# Substitutions in a minibinder against a Bacteroidota CoA-binding protein

A valine projects from a helix at the heart of this site on the target, a CoA-binding protein from Bacteroidota. An 89-residue minibinder lays its strands across that helix and the nearby loops. All structures and binding outcomes here are computed predictions, not measurements.

Target: MVDYKTLVIGASVNPDRYSHKVVLKLLDSGIKVIPMGINQGNIADLVIVRPFEKQKDIHTVSIYIKPEIQKEYYKYIINLQPKRVLFNPGTENPIFSQILQKHNIYWENSCSLVLLSTNQYQS

Starting binder: MKKLLDVKMTIYEDFIAVQAILEKNGKEELLTIGYLPSPEKNENGNPLYRINIVRQNSEGKVKSHEEPEKVTLSQIIEKSKELIKKYQQ

A model of the two together, with the target as the first chain:
């Protein structure tokens, strides 16, 4: 069984944000999730970890930060060696996508919430 | 040209999905058209929806992208018919 452990970068305590909703949906789907972001607080029982905290065994990185902020994460994400990086709507970054491709990291522009809700996340 | 086997629309809490099952040579593809609310509005003040396309082939492989056009709620049925025909090609 493939473990789809997901790092959500740009997680928010604000329940109206898609990054918050995705963390809840990952939990409801039985997928291990690490919310990461600058907002201190919790999403359900999960504590939002500070940016760039060390993580291991990350299958998916789901991006909810704008392209200009992503520059600070390039090396961090490459060093995680995830199986995939998902650019959610509004986070598309052709420069980072090309860097990921050069490092043999799969990427796509996709909405994690749509994939989770339609049972298409674990494929 | 792919055969349209089924179409359904589901209203999720955070978006609306139109899903079509397309078939060619015994192989099915699931097309999902996700309409996601955005803060943008058209000239008449009507909310615009982003369009996220998810394609899943018969082997379970998934690819997705966002269409550049945004639509109002009243346009979802017509836009979905247009997109289904596009992916039947």

At the start, that valine, target Val114, touches binder Phe15 and Leu36. Each step is compared with the reference, the best design so far, and substitutions carry forward only where stated.

## Phe15 to Lys

With Phe15 to Lys, the binder ends up with far worse predicted binding. The phenylalanine, on the second strand, rests against target Val114 and Ser117, while the lysine variant has no reliable placement. Burying a charge where the ring sits is a likely cause.

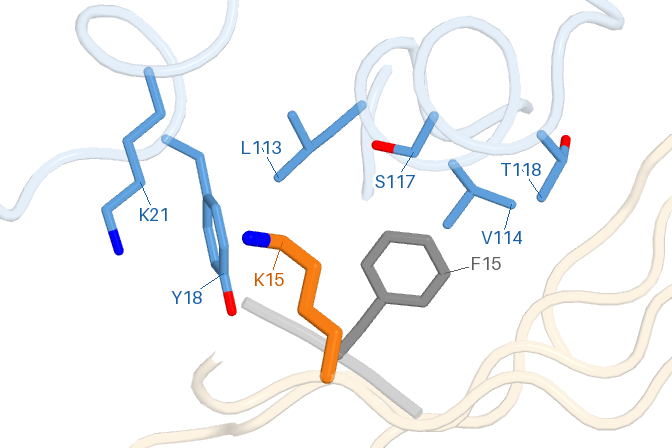
Phe15 to Lys overlaid on the reference pose, with the old side chain gray, the new one orange and target residues, including Val114 and Ser117, blue. In every panel, a dashed line is a polar contact in that particular model; a bond that most other predictions lack is treated as absent in the text.

## Leu36 to Ile

Per the model, Leu36 to Ile probably boosts affinity. From the third strand, leucine touches target Val114, whereas isoleucine also reaches Tyr18 and Cys111. Branching close to the backbone suits a strand and may fit this patch better. Among other gains, binder Asn52 forms a hydrogen bond to the backbone of target Cys111. This variant becomes the reference.

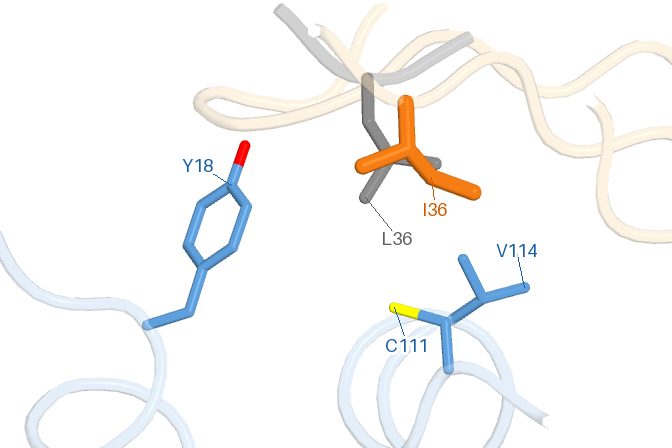
Leu36 to Ile beside target Tyr18, Cys111 and Val114.

## Ile36 to Trp and Gly60 to Tyr

Introduced into the reference, Ile36 to Trp and Gly60 to Tyr produce a large predicted loss in binding. No convincing complex forms. Tryptophan may overfill the space around target Val114, but a ring also replaces a glycine that grazes target Ser123, so either could be responsible.

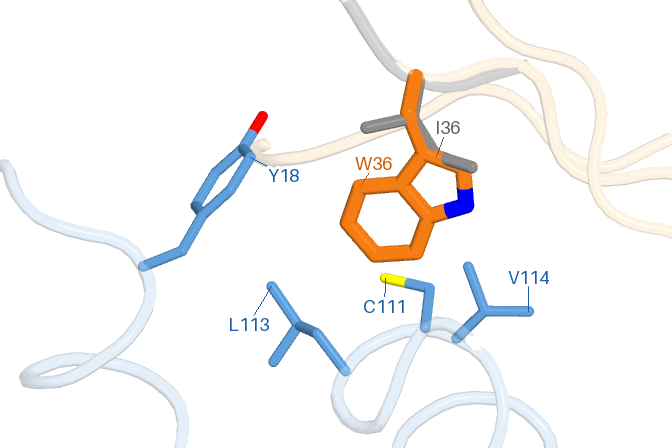
Ile36 to Trp overlaid on the reference pose, with target Tyr18, Cys111, Leu113 and Val114.

## Leu30 to Ala and Val54 to Leu

As for Leu30 to Ala with Val54 to Leu, the binder is expected to bind far worse. Binder Val54 sits against target Leu115 and Gln120, while Leu30 only skims Gln120. The variant's placement is uncertain, and crowding by the new leucine cannot be separated from lost support at position 30.

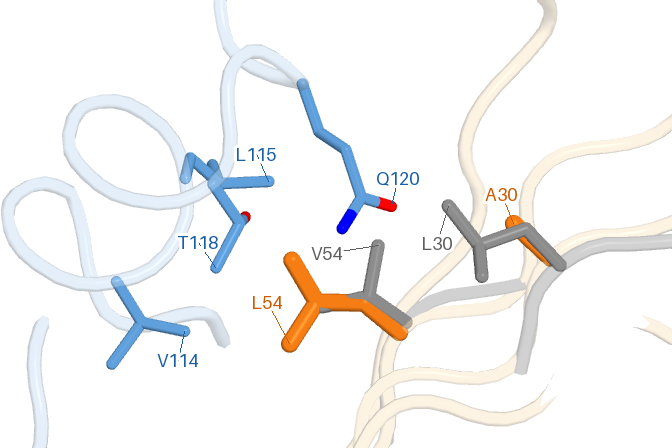
Val54 to Leu and Leu30 to Ala near target Leu115, Thr118 and Gln120.

## Thr32 to Leu and Val62 to Thr

Per the model, Thr32 to Leu with Val62 to Thr probably lowers affinity sharply. No dependable pose emerges. Leucine cannot keep the hydrogen bond from binder Thr32 to target Gln120, and threonine adds polarity where binder Val62 meets target Gln120 and Ser123. Either may contribute.

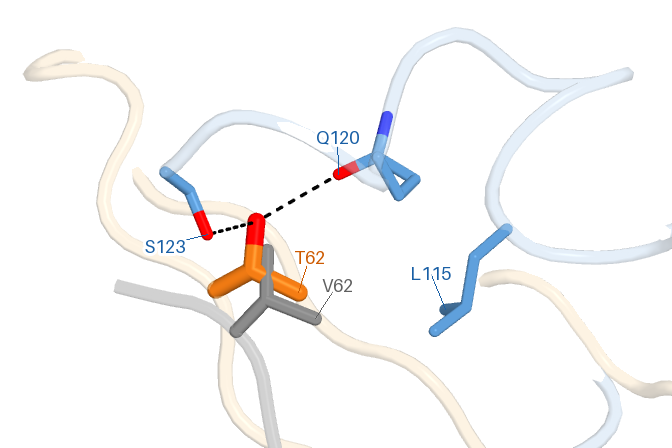
Val62 to Thr with target Leu115, Gln120 and Ser123.

## Tyr12 to Val and Asn52 to Asp

Placed in the reference, Tyr12 to Val and Asn52 to Asp cause a large loss in computed binding. The binder no longer docks convincingly. Valine removes a ring that covers target Ser117 and Thr118, while aspartate puts a charge where a neutral amide bonds to the target backbone at Cys111. Neither effect is isolated.

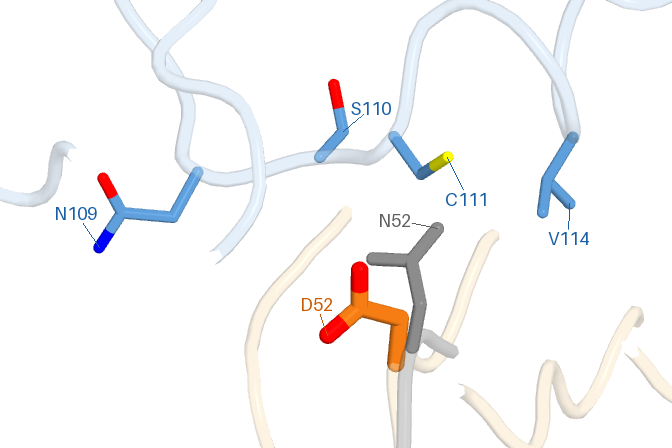
Asn52 to Asp near target Asn109, Ser110 and Cys111.

## Ser64 to Tyr

Ser64 to Tyr leaves the binder with far worse predicted binding. On the fifth strand, the serine makes hydrogen bonds with target Glu108 and Ser110. Tyrosine also has a hydroxyl, but the variant finds no trustworthy pose, suggesting that the chains run too close here for a ring.

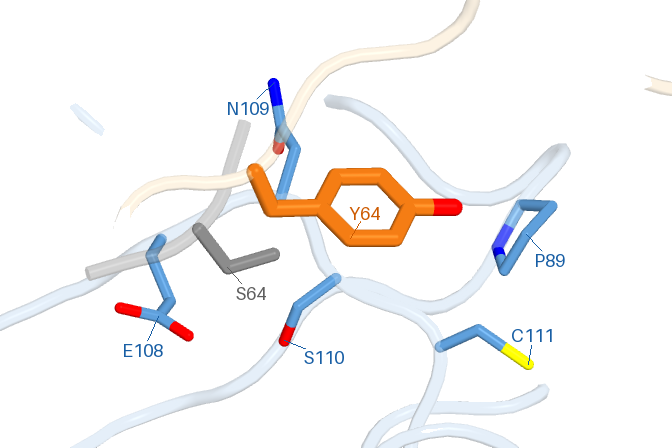
Ser64 to Tyr beside target Glu108, Asn109 and Ser110.

## Phe15 to Val

According to the model, Phe15 to Val probably lowers affinity. Phenylalanine contacts target Leu113, Val114 and Ser117 in the reference. The variant docks differently, with its valine against target Gln98 and Lys102. Together with the lysine result, this suggests that the position needs size as well as hydrophobicity.

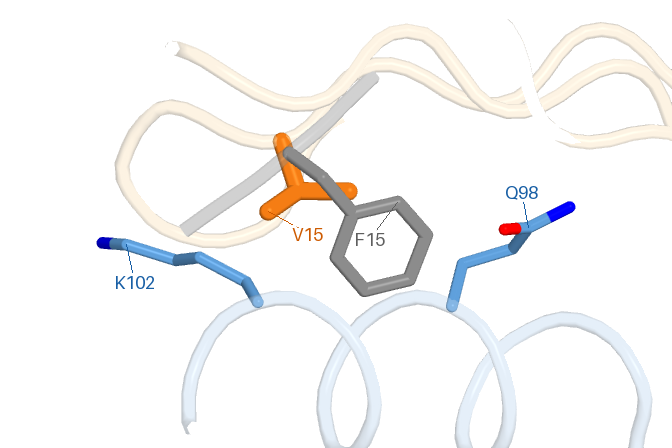
Phe15 to Val with the binders overlaid, beside target Gln98 and Lys102.

## Glu13 to Asp and Gly34 to Ala

Introduced into the reference, Glu13 to Asp and Gly34 to Ala produce a predicted gain in binding. Alanine adds a methyl group against target Val114, where glycine has no stable contact, although binder Asn52 loses its hydrogen bond. Loop position 13 makes no lasting contact in either form. Alanine is the likelier contributor, but it is not tested alone. Both carry forward.

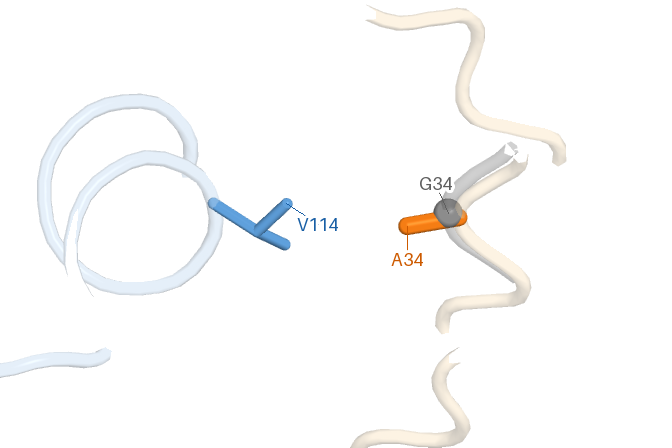
Gly34 to Ala beside target Val114.

## Glu66 to Phe

As for Glu66 to Phe, the binder ends up binding far better in the model. The glutamate, on the fifth strand, lies near the like charge of target Glu92. Phenylalanine instead nestles among target Asn88, Pro89, Glu92, Asn109 and Ser110, so it plausibly both removes repulsion and adds broad packing. Binder Asn52 regains its hydrogen bond, while Arg50 leaves target Pro89. This variant becomes the reference.

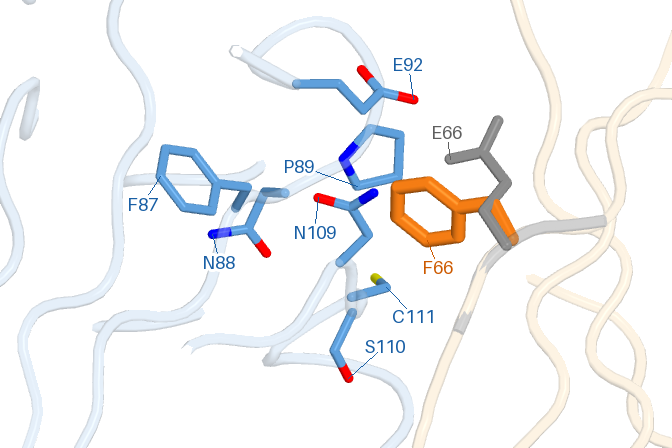
Glu66 to Phe among target Asn88, Pro89, Glu92, Asn109 and Ser110.

## Asp14 to Glu and Pro37 to Val

Per the model, Asp14 to Glu with Pro37 to Val probably leaves affinity about the same. In its loop, binder Asp14 has a salt bridge to target Lys21 and a backbone hydrogen bond to Tyr18. Glutamate lacks both but lies against target Tyr18, Lys21 and Leu113, which may compensate. Position 37 only brushes Tyr18 either way.

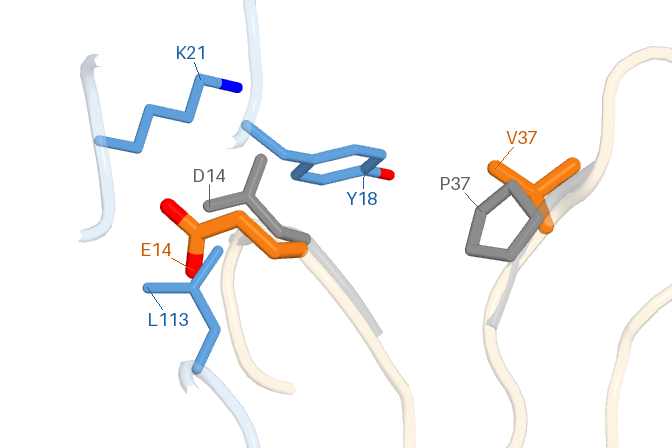
Asp14 to Glu and Pro37 to Val with target Tyr18, Lys21 and Leu113.

## Ala17 to His and Ile36 to Leu

Added to the reference, Ala17 to His and Ile36 to Leu bring a large predicted loss in binding. Histidine reaches target Thr118, which binder Tyr12 stops touching. Leucine keeps target Cys111 but gives up Tyr18 and Val114. That fits the earlier preference for isoleucine, though histidine may share the blame.

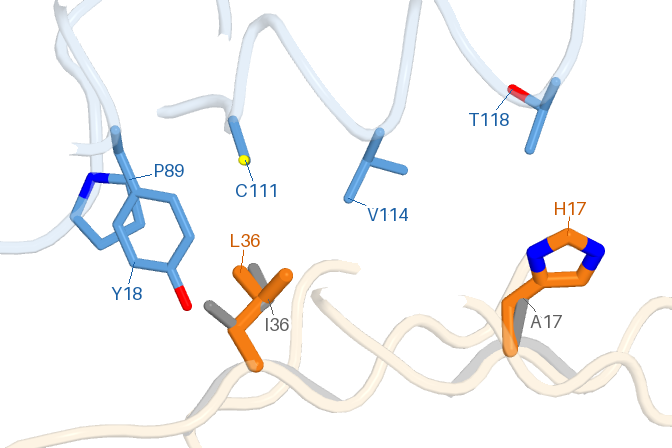
Ile36 to Leu and Ala17 to His with target Tyr18, Cys111, Val114 and Thr118.

## Gly60 to Asn

With Gly60 to Asn, the binder is expected to bind about as well as before. Both residues merely graze target Ser123, so the added amide seems to have little to engage.

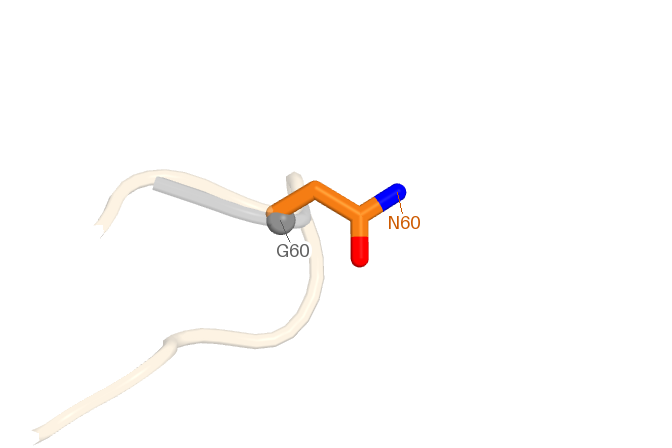
Gly60 to Asn, with no target residue close enough to draw.

## Arg50 to Glu

The model suggests that Arg50 to Glu does little to affinity. A salt bridge to target Glu92 gives way to a like-charge pairing and a contact with target Pro89. The packing may offset the charge penalty, or this salt bridge may simply be worth little.

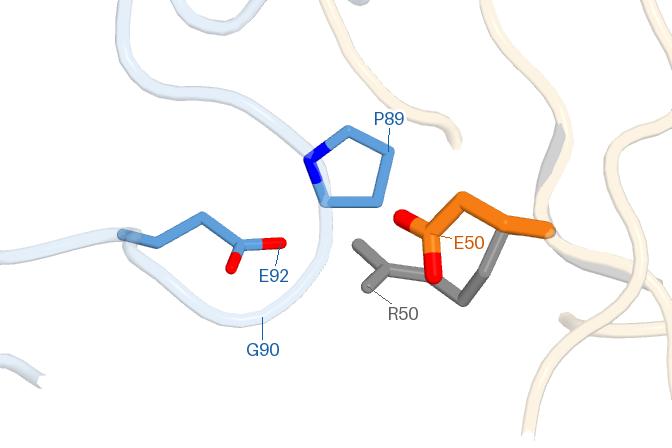
Arg50 to Glu near target Pro89, Gly90 and Glu92.

## Lys41 to Arg and Asn44 to Lys

Introduced into the reference, Lys41 to Arg and Asn44 to Lys produce essentially no net change in predicted binding. Neither loop position holds a persistent contact with the target, before or after.

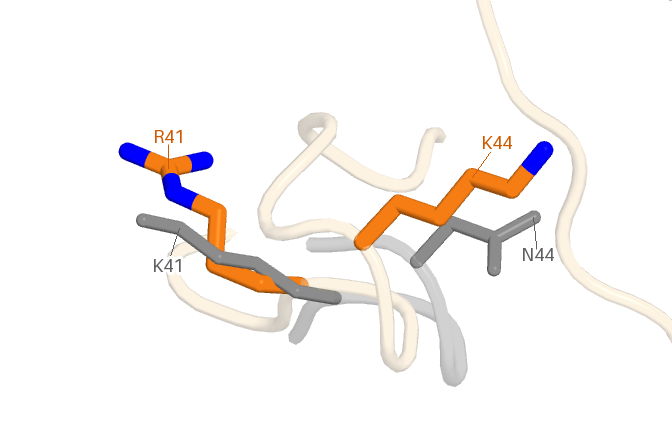
Lys41 to Arg and Asn44 to Lys, with no target residue near enough to show.

## Leu30 to Val and Phe66 to Asn

As for Leu30 to Val with Phe66 to Asn, modeled binding ends up far worse. Asparagine trades the ring's broad packing for a hydrogen bond to target Glu92, and binder Asn52 loses its bond to target Cys111. Position 30 stays marginal, so the missing ring is the likelier cause, though not an isolated one.

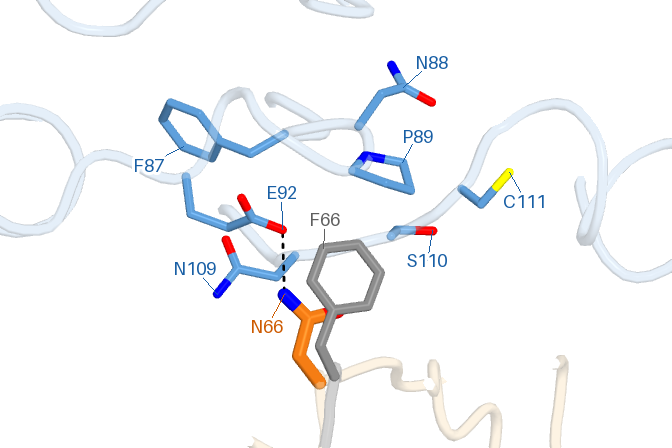
Phe66 to Asn among target Asn88, Pro89, Glu92 and Asn109.

## Asn52 to Ala and Phe66 to Lys

Per the model, Asn52 to Ala with Phe66 to Lys probably lowers affinity greatly. Lysine takes over the salt bridge to target Glu92 from binder Arg50 but misses the ring's other partners. Alanine drops the bond to target Cys111, and binder Ser64 loses its bond to target Ser110. A complementary charge apparently cannot repay these combined losses.

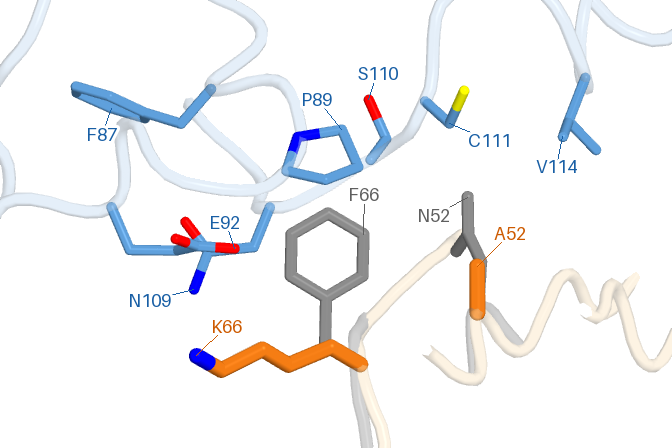
Phe66 to Lys and Asn52 to Ala with target Pro89, Glu92, Ser110 and Cys111.

## Ala34 to Leu

In the reference, Ala34 to Leu produces a large loss in computed binding. Alanine already touches target Val114, and the leucine variant cannot be placed with confidence. The gap seems to have room for a methyl group but little more.

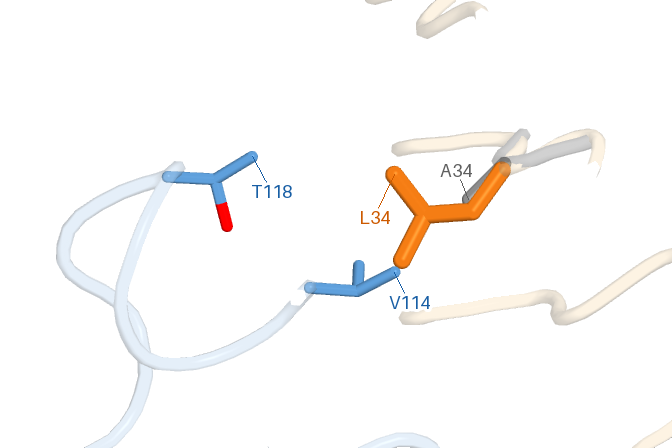
Ala34 to Leu overlaid on the reference pose, with target Val114 and Thr118.

## The resulting design

The best design overall combines Glu13 to Asp, Gly34 to Ala, Leu36 to Ile and Glu66 to Phe. Its interface is confidently modeled, and its predicted binding is far better than that of the starting binder.

Final binder: MKKLLDVKMTIYDDFIAVQAILEKNGKEELLTIAYIPSPEKNENGNPLYRINIVRQNSEGKVKSHFEPEKVTLSQIIEKSKELIKKYQQ

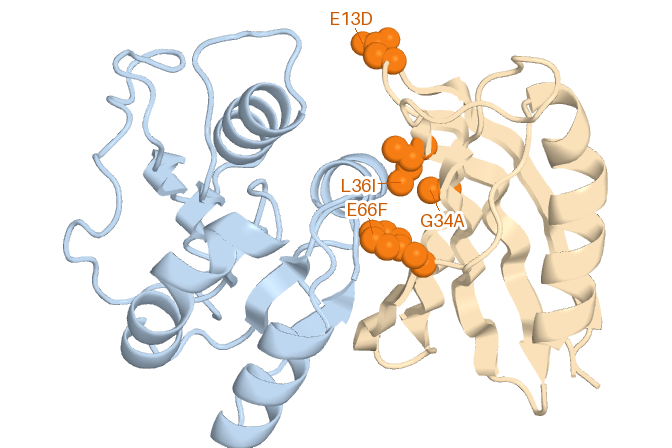
The final complex, with the target pale blue, the binder pale orange and side chains that differ from the start as orange spheres.

The predictions favor closely fitted nonpolar side chains around target Val114: a phenyl ring at binder position 15, isoleucine at 36 and probably alanine at 34. They strongly favor phenylalanine at 66, against the target loop containing Pro89 and Glu92.

They also favor keeping binder Tyr12, Val54 and Val62 for packing, and Thr32, Asn52 and Ser64 for hydrogen bonds, although of these only Ser64 is tested alone. The substitutions to avoid are bulky ones at 34, 64 and probably 36, small or charged ones at 15, and polar or charged ones at 66. Salt bridges from positions 14 and 50 appear dispensable, so shape seems to matter more here than charge pairing.